Shaping a minibinder against a surface-adhesin protein E-like domain

Our starting design is a helical minibinder of 80 residues. Its target is a surface-adhesin protein E-like domain-containing protein from a Deltaproteobacteria bacterium.

Target sequence: MPTGQAIIFLVLELMYPAWERISTEDWRSYAGSEFGLYQYDARDVHCLSNTNVRVRQKLVLSDRGRANLVKEFGSEYEKAKEIIVIREIDCPAKRICILGLTYVGDEGRVIKRESYESIEWDVITPDSVDAVLYHAICEGNGLTHK

Starting design: MEEALERLEYLMRSSFGEKFLKAFKEIIDELEKVSPELFEIAERIYETMERYKSLGSSVRIIIEPFLEKLKKKIEEAVKQ

Computed backbone of the complex, before any changes:
């Protein structure tokens, strides 16, 4: 028989099966471009402080978006279906950053993962795709304060 | 050329923010002095960032593979 620690570890891995990932995610579309559809996971909104929120963004590549990436860069991204981006938003300051990118193919296979040693912050401009995300995350969670 | 590579490597270890475009423009200016081919590639990346500025910092998703291509070509040129 496995030890209690081994059983606990195995159960924790089994508690995150494919069905649980589906039930624990809530990807909501908020923008589009010629590269595809932008979504955020409404169940993965983590208030890190009174000001900062972390959320996963996803770009679901269209066929045209994927073809453009392959044309310009080559076949490495031929099998990419989506890119998952870890974002952090400073809601009062209206600034946003990227913490990491994960390029994902069929069946959740990771093609490439990038993380950054230096995190740069960008101003959220009013008419940008980032502004739509900001309003969904910061206003939807009452963090903009009037 | 080696300075351009060092600057590009530093920039690629950073995410995307207010200073990214300015820093990348400086790399373009260096490449213009030494290689028309590398300059053209870098200019295309810059034009892509300007074309898609409505994406905000999400444009980083789009340009990442182009930055990798530019870095590899500069590395090849440095090793010549």
């Amino acid at each position: 028989m496995p030890t209690g620690q081994a059983i606990i570890f195995l159960v924790l891995e089994l508690m995150y099966p494919a069905w649980e990932r589906i039930s624990t995610e809530d990807w909501r579309s908020y923008a589009g471009s010629e590269f595809g559809l932008y979504q955020y996971d409404a169940r993965d909104v983590h208030c890190l402080s009174n000001t900062n929120v972390r959320v996963r963004q996803k770009l679901v590549l269209s066929d045209r978006g994927r073809a453009n990436l392959v044309k310009e860069f080559g076949s490495e991204y031929e099998k990419a279906k989506e890119i998952i981006v870890i974002r952090e938003i400073d809601c009062p300051a209206k600034r946003i950053c990227i913490l990491g990118l994960t390029y994902v193919g069929d069946e959740g296979r990771v093609i490439k993962r990038e993380s950054y040693e230096s995190i740069e912050w960008d101003v959220i401009t009013p008419d940008s795709v980032d502004a739509v995300l900001y309003h969904a995350i910061c206003e939807g969670n009452g963090l903009t304060h009037k | 050329m080696e300075e351009a590579l060092e600057r590009l490597e530093y920039l690629m270890r950073s995410s995307f923010g207010e200073k990214f475009l300015k820093a990348f423009k400086e790399i373009i200016d260096e490449l213009e002095k030494v290689s028309p081919e590398l300059f053209e590639i870098a200019e295309r990346i810059y034009e892509t960032m300007e074309r898609y500025k409505s994406l905000g910092s999400s444009v980083r998703i789009i340009i990442e593979p182009f930055l990798e291509k530019l870095k590899k070509k500069i590395e090849e040129a440095v090793k010549q």

The binder's fourth helix lies across the target's strands. Its S57 and S58 hydrogen-bond to target R87 and D130, its R60 and I61 cover hydrophobic side chains, and its P65 and F66 meet target F73 on a neighbouring helix. Binder R13 and S15 bond, backbone to backbone, with the target loop around S118.

All structures and effects on binding here come from a prediction model, not from laboratory measurement. Mutations are always in the binder, and each design is compared with the baseline, the best so far, which changes only when bettered.

Is predicted binding enhanced by R to E at position 13 with G to S at position 56? No, it is greatly diminished, and no reliable placement emerges. Binder R13 forms a salt bridge with target E117, so glutamate may turn attraction into repulsion. Serine could also crowd the loop where glycine skirts target D130.

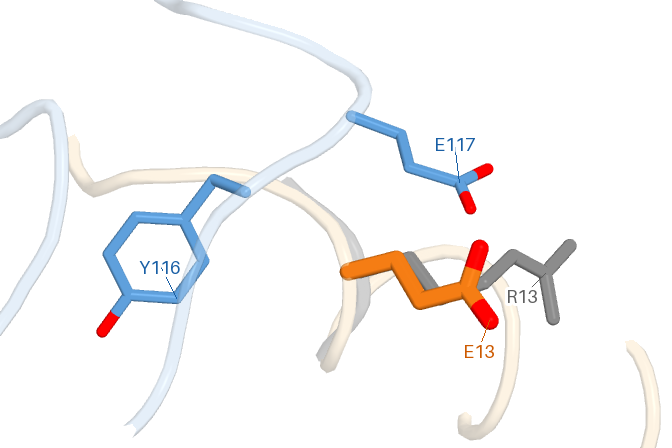
R to E at position 13 near target Y116 and E117, with the old side chain gray, the new one orange and target residues blue. Each close-up shows one of several predicted models, with close polar atoms joined by dashes; some don't hold up in repeat predictions, and the text doesn't count them.

Is modelled binding worse or better with S to N at position 58, R to W at 60 and I to H at 61? Far worse, with no dependable pose. The serine bonds to target Q57, R87 and D130, the arginine covers target I98 and Y116, and the isoleucine meets target I83 and V85. Enlarging all three may overfill this surface.

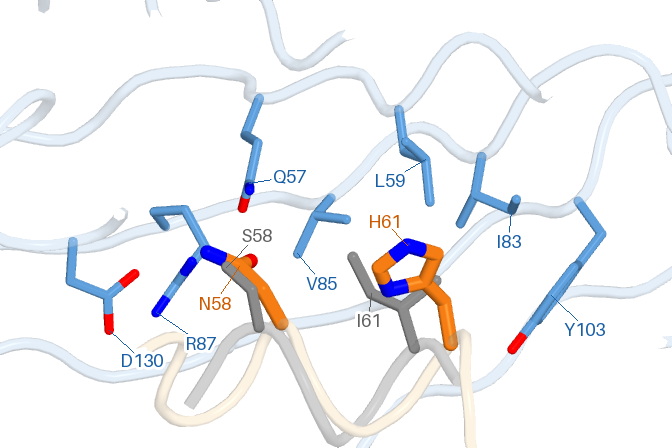
S to N at 58 and I to H at 61, laid onto the baseline pose near target Q57, I83, V85 and R87.

Do G to K at position 17, S to Q at 58 and I to Q at 61 improve predicted binding, or are they a liability? A severe liability, leaving the binder's position uncertain. Lysine adds bulk to a loop near target W121, while the glutamines may disturb the serine's hydrogen bonds and the isoleucine's hydrophobic fit.

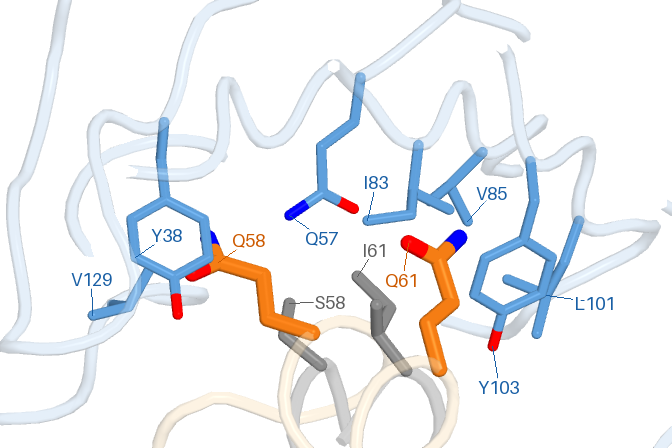
S to Q at 58 and I to Q at 61, laid onto the baseline pose near target Q57, I83 and V85.

Does Y to Q at position 52 with R to D at 60 enhance computed binding? No, it sharply reduces it, and the pose is unresolved. The tyrosine ring that rests on target E34 and F35 is gone, and a short, charged aspartate probably covers target I98 and Y116 poorly.

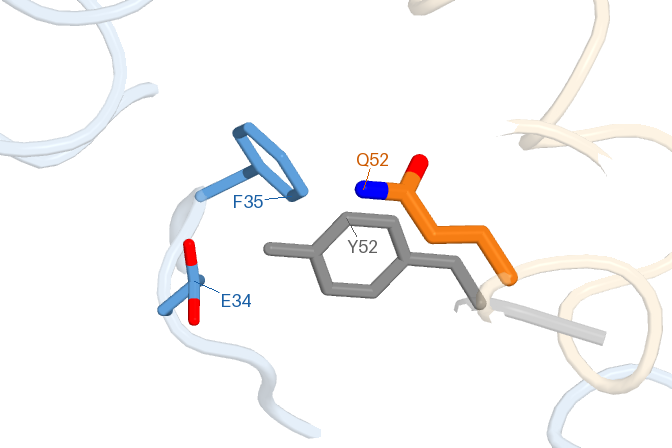
Y to Q at 52, laid onto the baseline pose beside target E34 and F35.

Would you say F to M at position 66 makes a better or a worse binder? A better one, by prediction, and it joins the baseline. Phenylalanine leans on target E72 and F73, whereas methionine only grazes E72, and binder K69 gains a salt bridge to that glutamate. Perhaps the flexible chain makes room for the charges to pair.

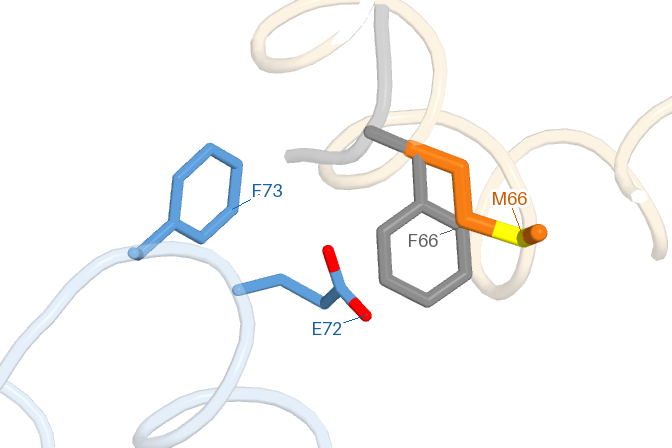
F to M at 66 beside target E72 and F73.

What would you expect from E to K at position 18 with R to L at 60? Expect weaker binding. Leucine keeps the contacts with target I98 and Y116, but lysine loses the salt bridge to target R95 and a backbone bond to target W121. The charge reversal is the likelier cause, though it is not isolated.

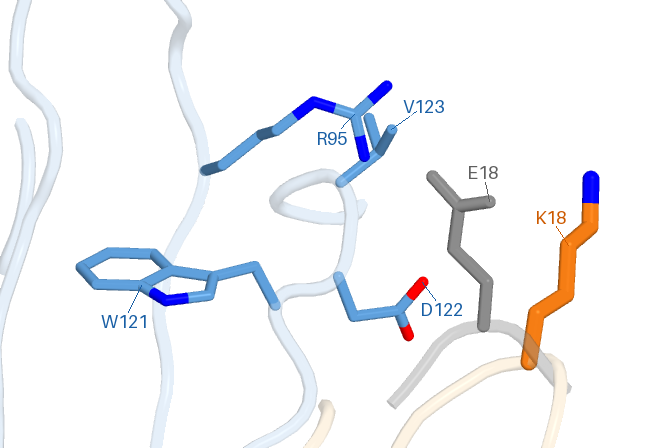
E to K at 18 near target R95, W121 and D122.

Is modelled binding enhanced by P to T at position 65? No, it is diminished. Both residues touch target E72 and F73, so the contacts leave this unexplained. Proline's nonpolar ring may suit the spot better than a hydroxyl does.

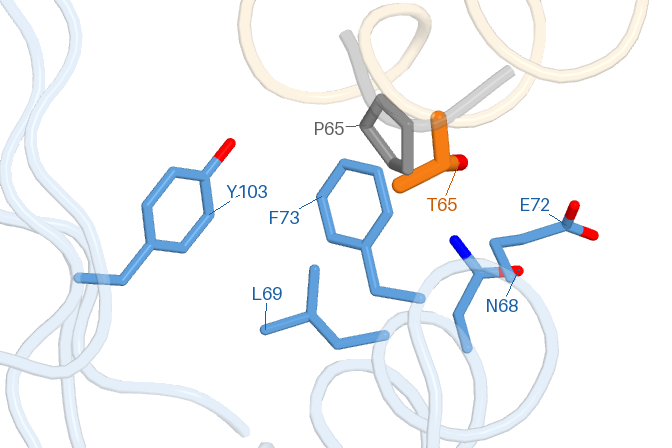
P to T at 65 near target L69, E72 and F73.

Is predicted binding worse or better with I to Q at position 61 and I to L at 62? Worse. Leucine still meets target F35. Glutamine bonds to target Q57, but binder S58 loses its own bond there, and binder K69 loses its salt bridge. Burying an amide against target I83 and V85 is plausibly costly.

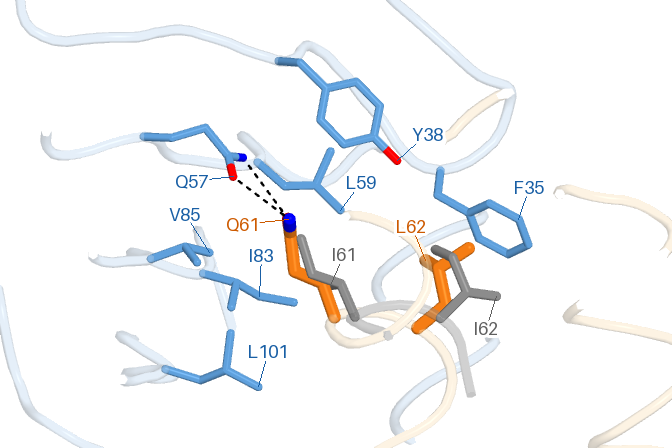
I to Q at 61 and I to L at 62 near target F35, Q57, I83 and V85.

Do M to F at position 12 and R to H at 13 improve computed binding, or are they a liability? Neither; they are about neutral, and the baseline stands. Position 12 has little contact either way. Histidine gives up the salt bridge but keeps the backbone bonds to target E117 and S118, suggesting that the charge pair is dispensable.

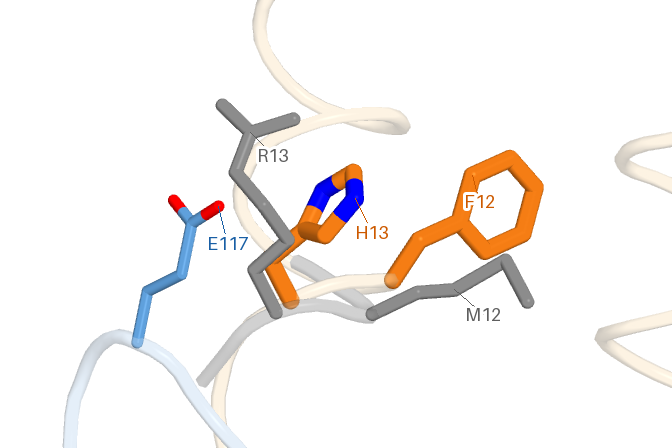
M to F at 12 and R to H at 13, with target E117.

Does S to G at position 54 with E to H at 68 enhance predicted binding? Yes, greatly, and both mutations carry forward. Glycine keeps the backbone bond to target V129 and may relax the loop. Histidine forfeits a salt bridge to target K112, but replaces a like-charge encounter with target E114 by a hydrogen bond. Either mutation could supply the gain.

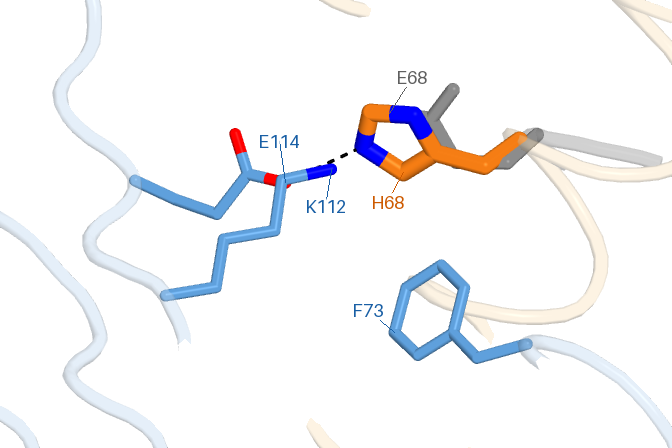
E to H at 68 near target F73, K112 and E114.

Can you judge whether E to D at position 18 with Y to R at 52 makes a better or a worse binder? A worse one, as modelled. Aspartate still pairs with target R95 but no longer reaches target V123. Arginine gains a salt bridge to target E34, yet may match target F35 less well than an aromatic ring.

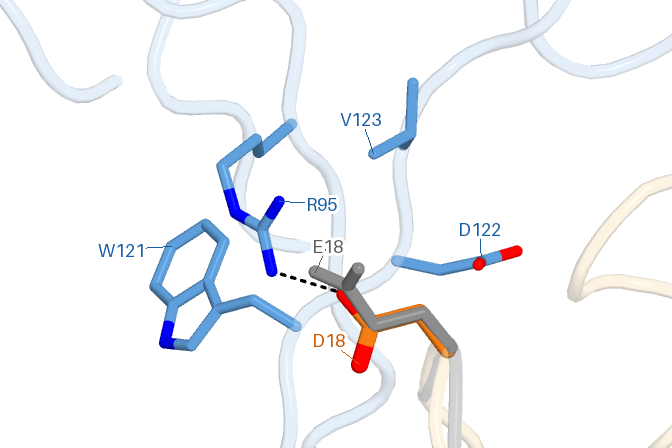
E to D at 18 near target R95, W121 and V123.

What would you expect from S to A at position 57? Expect much weaker binding. Alanine touches target I98 and keeps the backbone bond to target D130, but the side-chain hydrogen bonds to target R87 and D130 vanish. Binder E18 also loses its salt bridge. That small hydroxyl appears to be an anchor, satisfying charged groups within the interface.

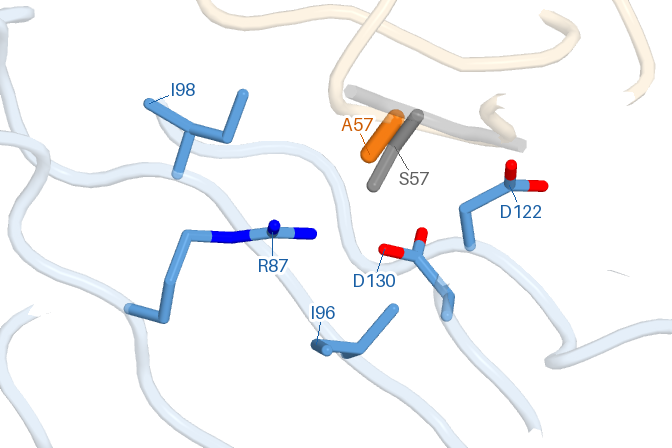
S to A at 57 near target R87, I98 and D130.

Is computed binding enhanced by L to R at position 21 with R to F at 60? Yes, it is enhanced, and both enter the baseline. Phenylalanine covers target L101 as well as I98 and Y116, a natural fit for a hydrophobic patch. The new arginine brushes target D122, where leucine has no lasting contact, and may help too.

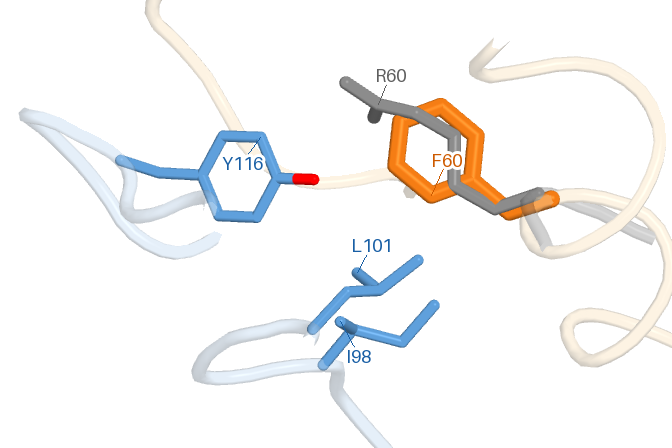
R to F at 60 beside target I98, L101 and Y116.

Is predicted binding worse or better with R to F at position 21? Neither; it is essentially unchanged, so arginine stays. Losing the faint contact with target D122 seems to cost little, which points to binder F60 as the likelier source of the previous gain.

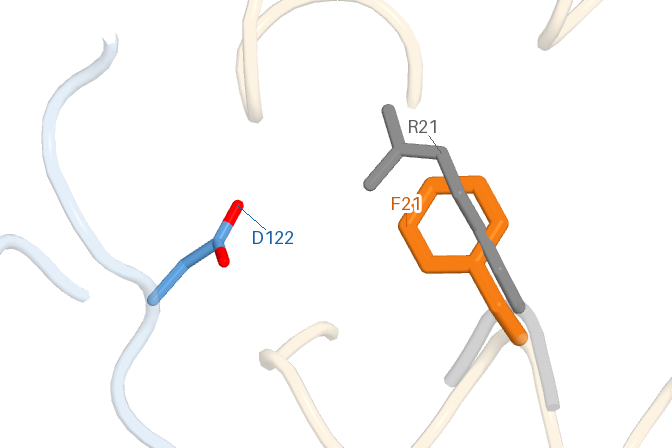
R to F at 21, with target D122.

Do I to Y at position 61 and P to A at 65 improve modelled binding, or are they a liability? A liability. Tyrosine reaches more of the target and bonds to its Q57 and R87, but binder S58 loses its bond to that glutamine. Alanine gives up contact with target L69. The added contacts may come at the expense of better ones.

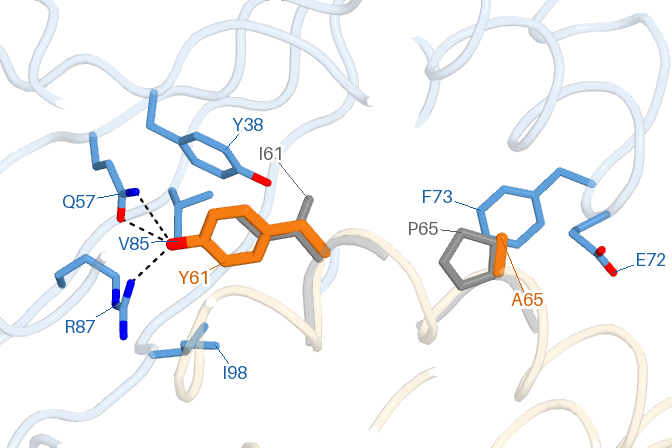
I to Y at 61 and P to A at 65 near target Q57, F73 and R87.

Do E to P at position 18, I to L at 61 and E to N at 64 enhance predicted binding? Yes, and all three are kept. Proline trades the salt bridge to target R95 for contact with target E120 and D122, while the backbone of binder K19 and F20 bonds to that glutamate. Leucine adds target L59 to the hydrophobic contacts. Asparagine removes a negative charge beside target E114 and bonds to it and to target Y103. Their contributions cannot be separated.

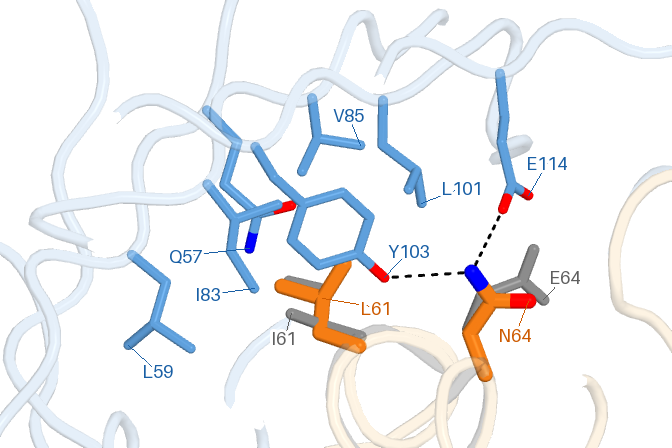
I to L at 61 and E to N at 64 near target L59, Y103 and E114.

This design is the best overall, predicted to bind far better than the start, with a confidently modelled interface.

Final design: MEEALERLEYLMRSSFGPKFRKAFKEIIDELEKVSPELFEIAERIYETMERYKGLGSSVFLIINPMLHKLKKKIEEAVKQ

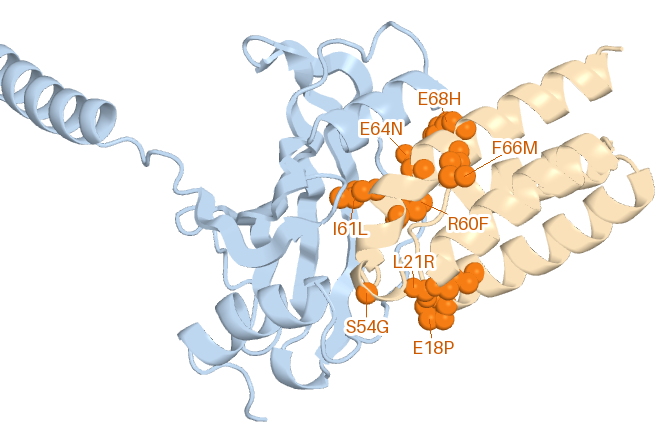
The final complex, with the target pale blue, the binder pale orange and side chains that differ from the start as orange spheres.

So what does this target want? The predictions favor small hydrogen-bonding serines at binder positions 57 and 58, facing target R87 and D130, with the clearest evidence for 57. Beside them they favor hydrophobic cover for the target's strands, from phenylalanine at 60 and leucine at 61. Proline at 65 and methionine at 66 suit the target helix, and tyrosine at 52 appears to suit target F35. Near target E114, the preferred designs carry neutral hydrogen-bonding residues at 64 and 68, while binder positions 13, 15 and 54 hold target loops through the backbone.

The predictions argue against removing the hydroxyl at 57 or replacing the proline at 65. Less certainly, since the mutations come in groups, they disfavor longer side chains at 58, polar groups at 61, and acids facing target E114, E117 or the hydrophobic patch around I98.